The surface this binder covered on its target, a DUF1398 domain-containing protein from Bacteroidota, spanned helices, strands and loops. At one end lay a patch of aliphatic and aromatic side chains, and at the other a more polar stretch where a helix ran out into a loop.

Target sequence: MANFPKCMQDIISLGVTSFETFVFDNHSHYYGANDFQIASEGFSETLTIADESNVEQFKADLISHQQGNTDYMTFLNDCAKSGVEKWIVVMDKMTCSYYDKAGNQMVVEVISSV

Starting sequence of the 72-residue minibinder: MSEIARKRRKKIEEAKEMNRPVVEKLAEKFVKEMEKKYGKVSEEEKERIFRILEASIVEPPYGELSPEDEEN

The predicted pose of the binder on its target:
């Protein structure tokens, strides 16, 4: 039996196979089987995503956020400044991957796969 | 529990409040999908859907669980 976090199991129970969040306005797309797709609304005020990615700065900001040092909006601004366009969670892989505007993977995190 | 976990939970609660309007509208969309399959969706199931989506938005699945933390 896989060591699934409860929240991931809960999201799967809604029929979601993957979801992605865009840093520009915090909107998300949720995907599932049988052409299931639901999109959230985004914030009316938007962020500018830097054209140059900075993986090392992003890793530092991600760690600081995970330690509780930054609120959510600060984290989104940090993402934008370091060139993160979006992150994608894939349920069957148990990964969260961060991408720049050119589609390059900047960071991948494995959730509970061990 | 660590100081990091307490600080993170505080930031998560702040994010929940900031994202509430977005999550409420998103949950309504999910409920409509469920109603196609089951008809009427109970108030308990609507609340469950809201909480799941809320967590997915304000707690992006960080690799916050490490093998070292789980060993303790």
């Amino acid at each position: 039996m896989a060591n699934f976090p409860k929240c991931m199991q809960d999201i799967i129970s809604l029929g979601v196979t993957s979801f992605e969040t865009f840093v520009f306005d915090n909107h998300s797309h949720y995907y599932g089987a049988n052409d299931f797709q639901i999109a959230s609304e985004g914030f009316s005020e938007t962020l500018t995503i830097a054209d140059e990615s900075n993986v090392e700065q992003f890793k530092a900001d991600l760690i600081s956020h995970q330690q509780g040092n930054t609120d959510y909006m600060t984290f989104l601004n940090d993402c934008a400044k370091s060139g993160v366009e979006k992150w994608i969670v894939v349920m069957d892989k148990m990964t969260c991957s961060y991408y720049d505007k050119a589609g390059n993977q900047m960071v991948v995190e494995v959730i509970s796969s061990v | 529990m660590s100081e990091i976990a307490r600080k993170r939970r505080k930031k998560i609660e702040e994010a929940k409040e900031m994202n509430r309007p977005v999550v409420e509208k998103l949950a309504e969309k999910f409920v409509k999908e469920m109603e196609k399959k089951y008809g009427k969706v109970s108030e308990e199931e609507k609340e469950r859907i809201f909480r799941i989506l809320e967590a997915s938005i304000v707690e992006p699945p960080y690799g916050e669980l490490s093998p070292e933390d789980e060993e303790n």

The binder's first helix reached from target Q66 and its neighboring loop across to the hydrophobic patch around target L14, Y30 and I38. Its second helix ran back toward target W87 and H65. All structures and binding effects here were computed from modelled interfaces, not measured. Each mutant was built on the baseline, the best design up to that point, and compared with it.

A15->V/E33->D, both in the first helix, was predicted to weaken binding. Binder A15 had rested against target Y72, a contact valine did not hold, and the shorter aspartate at 33 kept target F36 but lost I38. The hydrogen bonds from binder K7 and N19 to the target also disappeared. Both new residues are poorer helix formers, so either could have contributed.

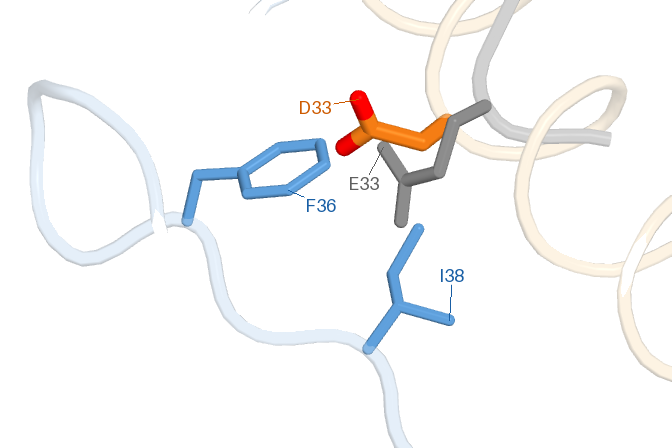
E33->D beside target F36 and I38, with the old side chain in gray, the new one in orange and target residues in blue. The close-ups each come from a single predicted structure, whose polar contacts are dashed; the text counts only contacts that most of the models share.

R48->Y/L53->Y, in the second helix, was predicted to weaken binding sharply. Binder R48 had hydrogen-bonded to target S13, while L53 lay against target L14 and Y30. The mutant could not be placed reliably on the target, so its contacts are unknown, though two bulky rings may have been too much to accommodate.

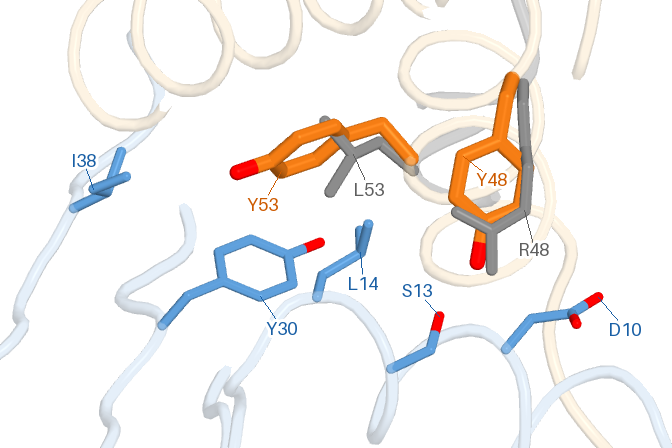
R48->Y/L53->Y overlaid on the baseline pose, near target S13, L14 and Y30.

With Y62->F, at the end of the second helix, predicted binding strengthened. The tyrosine had leaned on target H65 and Q66, whereas phenylalanine, lacking the hydroxyl, only grazed Q66. Elsewhere, binder K11 gained a hydrogen bond to the target's G68 backbone and V22 met target F43, although P60 left target Y72. The benefit may have come from this resettling, since the ring's own contacts did not explain it. This mutant became the baseline.

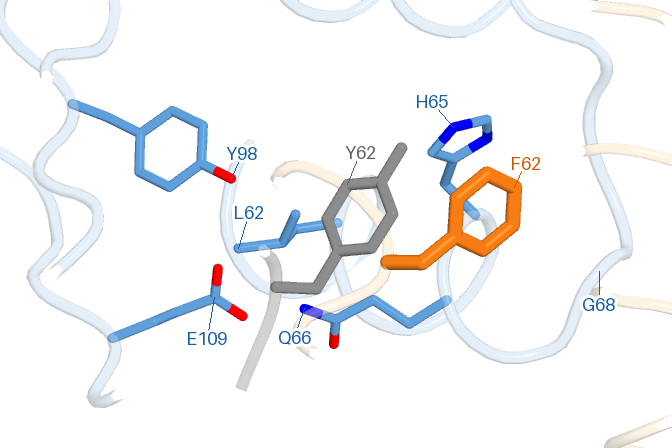
Y62->F beside target H65 and Q66.

R8->F/L65->I brought a large predicted loss of binding. In the first helix, binder R8 had lain along target Q66 and Q67 and donated a hydrogen bond to the Q66 backbone, which phenylalanine cannot do. The isoleucine, in the binder's tail loop, found new contacts with target K59, L62 and V107. These evidently did not compensate, and the missing arginine bond is a plausible cause.

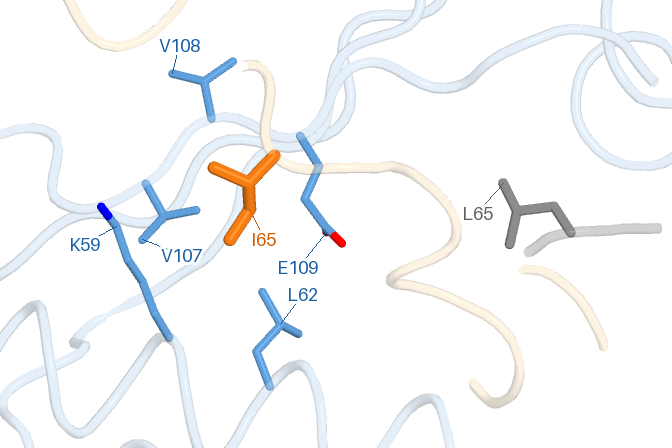
L65->I near target K59, L62 and V107, with the old binder overlaid on the new pose.

On its own, L26->Y was predicted to weaken binding severely. This leucine in the first helix had nestled against target Y30 and S40, and with tyrosine no dependable binding arrangement emerged. The site probably lacked room for a long, rigid ring.

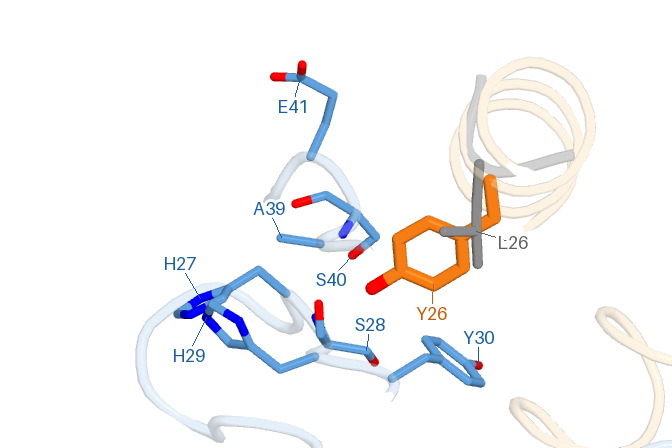
L26->Y overlaid on the baseline pose, near target Y30 and S40.

Predicted binding fell steeply with R8->H/F30->K, which also left the binder's placement uncertain. Binder F30 had sat in the middle of the hydrophobic patch, among target L14, V16, Y30, F36 and I38, where burying a charged lysine should be costly. Histidine is also shorter than the arginine that had reached target Q66, so the effects could not be separated.

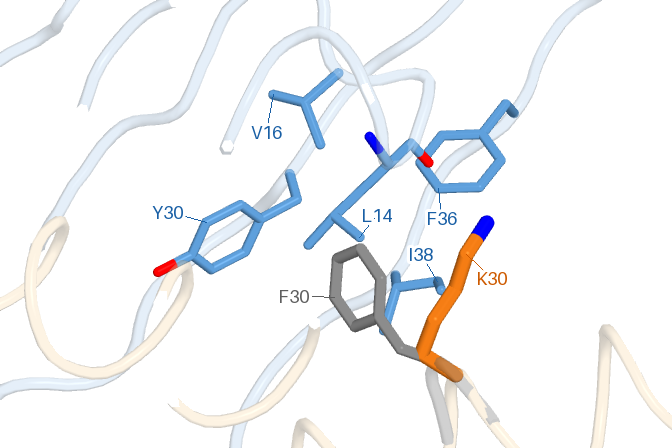
F30->K overlaid on the baseline pose, among target L14, V16, Y30, F36 and I38.

V22->Q, midway along the first helix, was predicted to make binding much weaker. Glutamine still touched target F43, as valine had, but the binder moved, pulling its I4 and K7 away from target Q67, G68 and N69. A compact nonpolar side chain seems to have suited this spot better than a longer polar one.

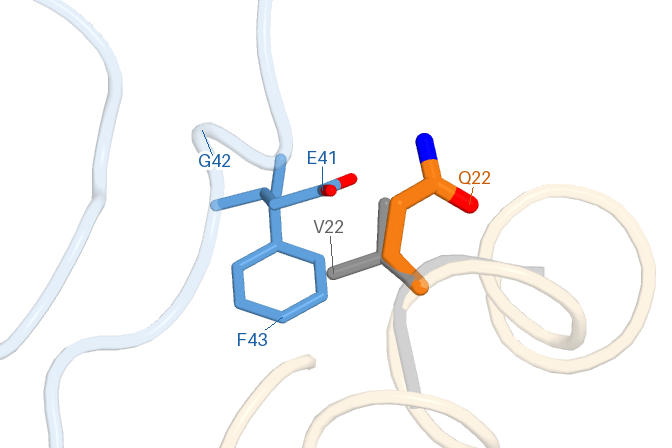
V22->Q near target E41, G42 and F43, with the old binder overlaid on the new pose.

For A55->F/E64->K, the prediction was weaker binding. Phenylalanine reached from the second helix to target C7, where alanine had made no lasting contact. In the tail, lysine formed a backbone hydrogen bond with target V110, replacing the glutamate's faint contact with target S112 and S113. Binder V22 lost target F43, but the contacts offered no clear explanation.

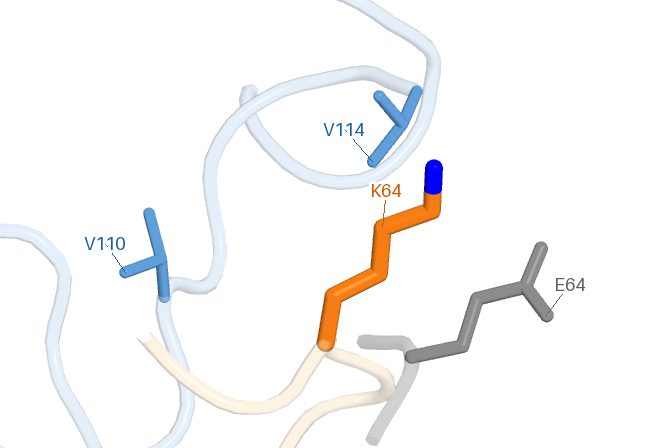
E64->K near target V110 and V114, with the old binder overlaid on the new pose.

S56->L was predicted to weaken binding greatly. This small serine in the second helix had fitted against target I11 and F19 while hydrogen-bonding to target Y30. Leucine touched the same residues but could not make the bond, and the binder was displaced, its I4 and K7 losing their hold around target Q67 to N69. Despite its oily surroundings, the position appeared to need a small hydroxyl-bearing residue.

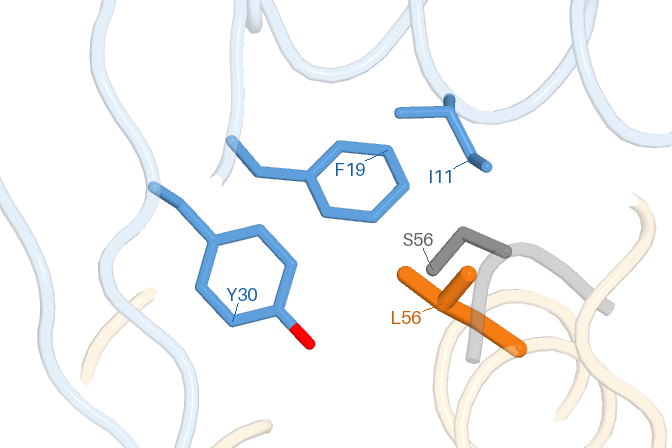
S56->L among target I11, F19 and Y30.

K11->N/P61->S was predicted to strengthen binding. In the first helix, asparagine kept the lysine's hydrogen bond to the backbone of target G68 and added one to that of T70. Serine preserved the proline's contact with target F75, also met W87, and hydrogen-bonded to target H65 through its side chain and to Q66 through its backbone, which in proline has no amide hydrogen to donate. Either substitution could have supplied the gain, which came even though binder E14 now lay near the similarly negative target D71. Both joined F62 in the baseline.

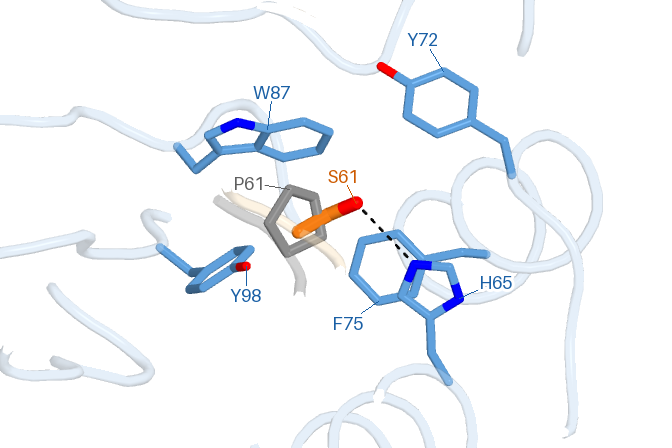
P61->S near target H65, F75 and W87.

Binding was predicted to weaken with I12->V/L26->A. Neither residue at binder position 12 engaged the target consistently, but alanine at 26 gave up the leucine's contact with target Y30 and merely brushed S40. That lost packing is the likelier cause. Together with the tyrosine mutant, it suggested that position 26 needed a medium-sized side chain.

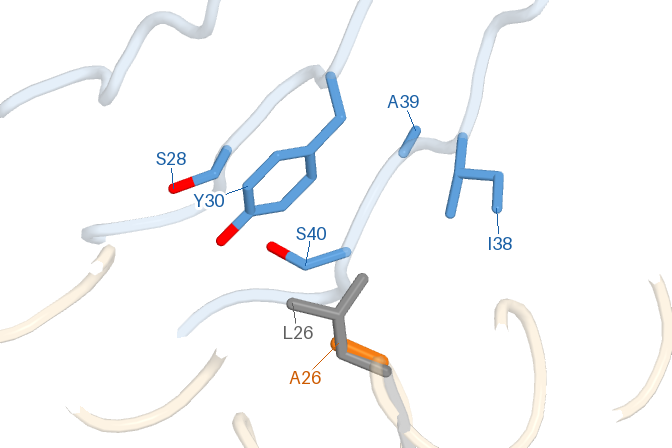
L26->A near target Y30 and S40.

K7->Y/A55->F was predicted to weaken binding by a wide margin. Tyrosine stayed against target G68 but lacked the lysine's hydrogen bond to target N69. Phenylalanine again reached target C7, while binder S61 lost its backbone bond to target Q66. Both mutants carrying F55 had now fared poorly, though neither tested it alone.

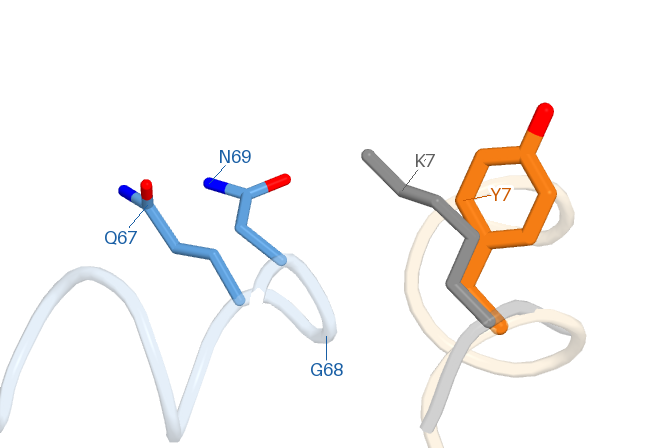
K7->Y beside target Q67, G68 and N69.

K29->R left predicted binding essentially unchanged. From the first helix, arginine retained the lysine's contact with target I38 and its hydrogen bond to the A39 backbone, and added a salt bridge to target E41. Exposed salt bridges often gain little over contact with water, which may explain the tie. The baseline kept its lysine.

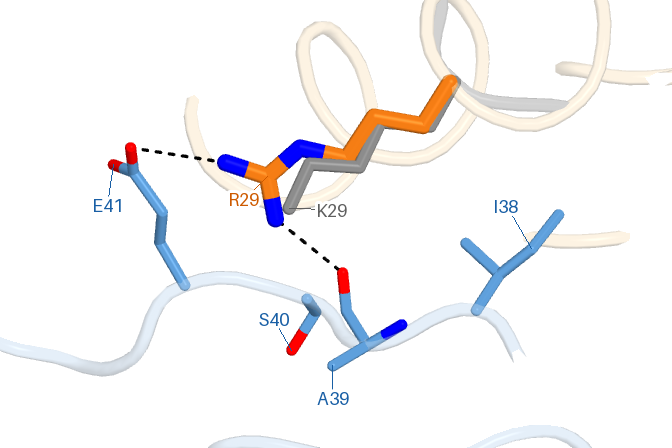
K29->R near target I38, A39 and E41.

M34->R/F62->M made no appreciable difference to predicted binding. Binder M34, late in the first helix, had touched target L14, which arginine only skimmed. F62, by now lying against target H65 and Y72, gave way to a methionine that kept just H65, and binder S61 lost target W87. These contacts seemed dispensable, and neither substitution was retained.

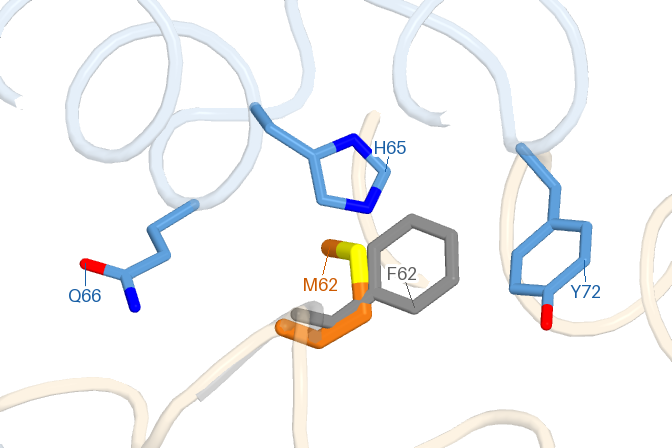
F62->M near target H65, Q66 and Y72.

A large drop in predicted binding followed K7->Y/R9->G. Tyrosine lost the lysine's contacts with target G68 and N69, and the binder settled differently, with its I4 and R8 leaving target Q67 and Q66. Binder R9 had no regular partner on the target, but glycine can loosen a helix. That and the lost lysine bond could each have helped release this end.

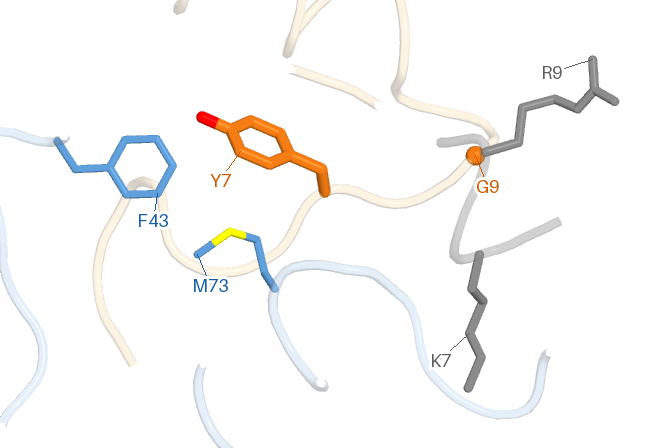
K7->Y/R9->G near target F43 and M73, with the old binder overlaid on the new pose.

R9->Q was predicted to leave binding about the same, and was not adopted. Neither side chain made persistent contact with the target, and glutamine is comfortable in a helix. The arginine's charge therefore seemed unnecessary here.

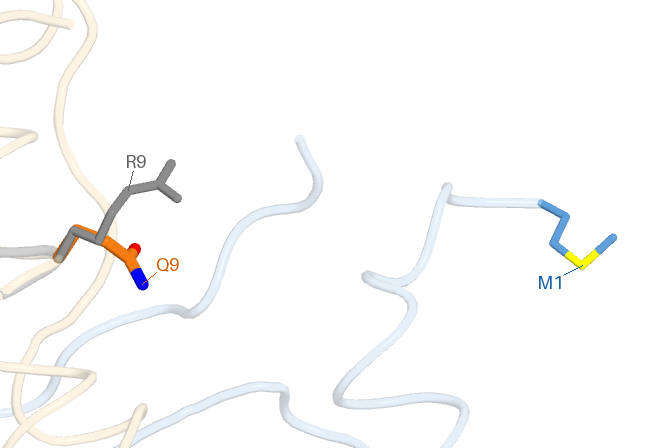
R9->Q with target M1.

With M34->N, predicted binding held steady. Asparagine gave up the methionine's contact with target L14 at no evident cost, perhaps because binder F30, I52 and L53 also covered that leucine. The baseline stayed as it was.

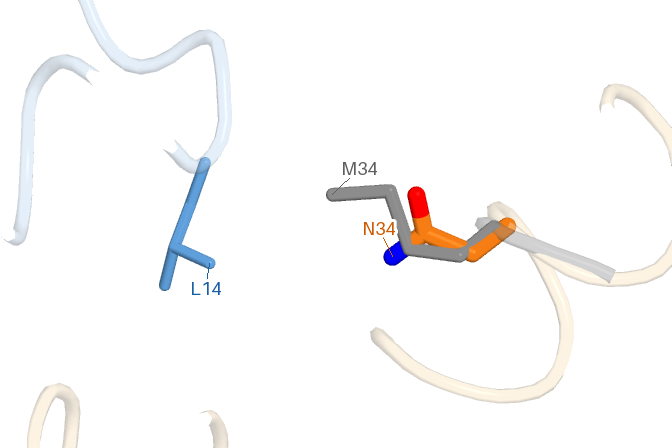
M34->N beside target L14.

V22->S/S56->M was predicted to weaken binding. Serine at 22 traded contact with target F43 for a hydrogen bond to the target's E41 backbone. Methionine at 56 reached target F4, C7 and M8 but lost the bond to Y30, while binder L53 came away from target L14 and Y30. Both changes echoed earlier losses at these positions, so neither could be singled out.

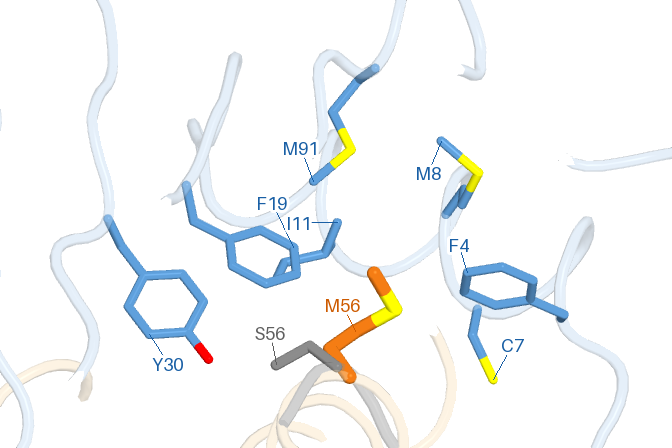
S56->M among target F4, C7, M8, I11, F19 and Y30.

The best design overall was K11->N/P61->S/Y62->F, predicted to bind far more strongly than the start, with a confidently modelled interface.

Final sequence: MSEIARKRRKNIEEAKEMNRPVVEKLAEKFVKEMEKKYGKVSEEEKERIFRILEASIVEPSFGELSPEDEEN

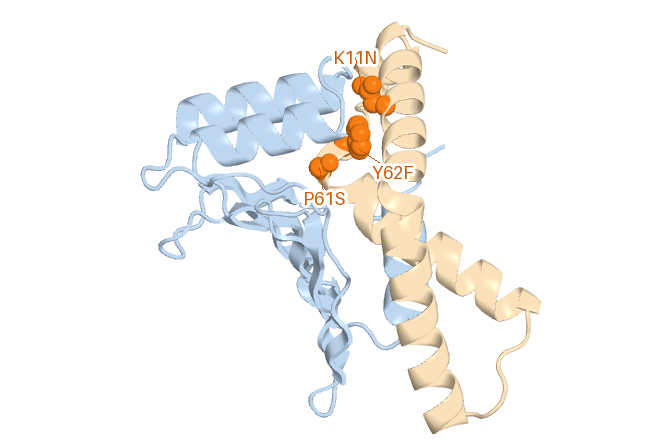
The final complex, with the target in pale blue, the binder in pale orange and the side chains that differ from the start as orange spheres.

For this target, the predictions favored a closely fitted hydrophobic core: binder F30, I52 and L53 around target L14, a medium-sized L26 against target Y30, and a compact V22 on target F43. Within that core, they favored a small serine at 56 bonding to target Y30. Along the target's polar stretch from H65 to T70, they favored hydrogen-bonding residues at binder positions 7, 8, 11 and 61, often paired with the target's backbone, though these were only varied alongside other substitutions. Phenylalanine was preferred to tyrosine at binder position 62, where methionine also appeared acceptable. Position 34 was permissive, 9 accepted glutamine, and 29 took either lysine or arginine.

The clearest things to avoid were a bulky ring at 26, a larger hydrophobic residue at 56 and a longer polar one at 22. Paired substitutions also argued against a charge at 30 and aromatic residues at 7, 8, 48, 53 and 55. Extra contacts repeatedly failed to improve predicted binding when they came at the expense of the existing fit and hydrogen bonds.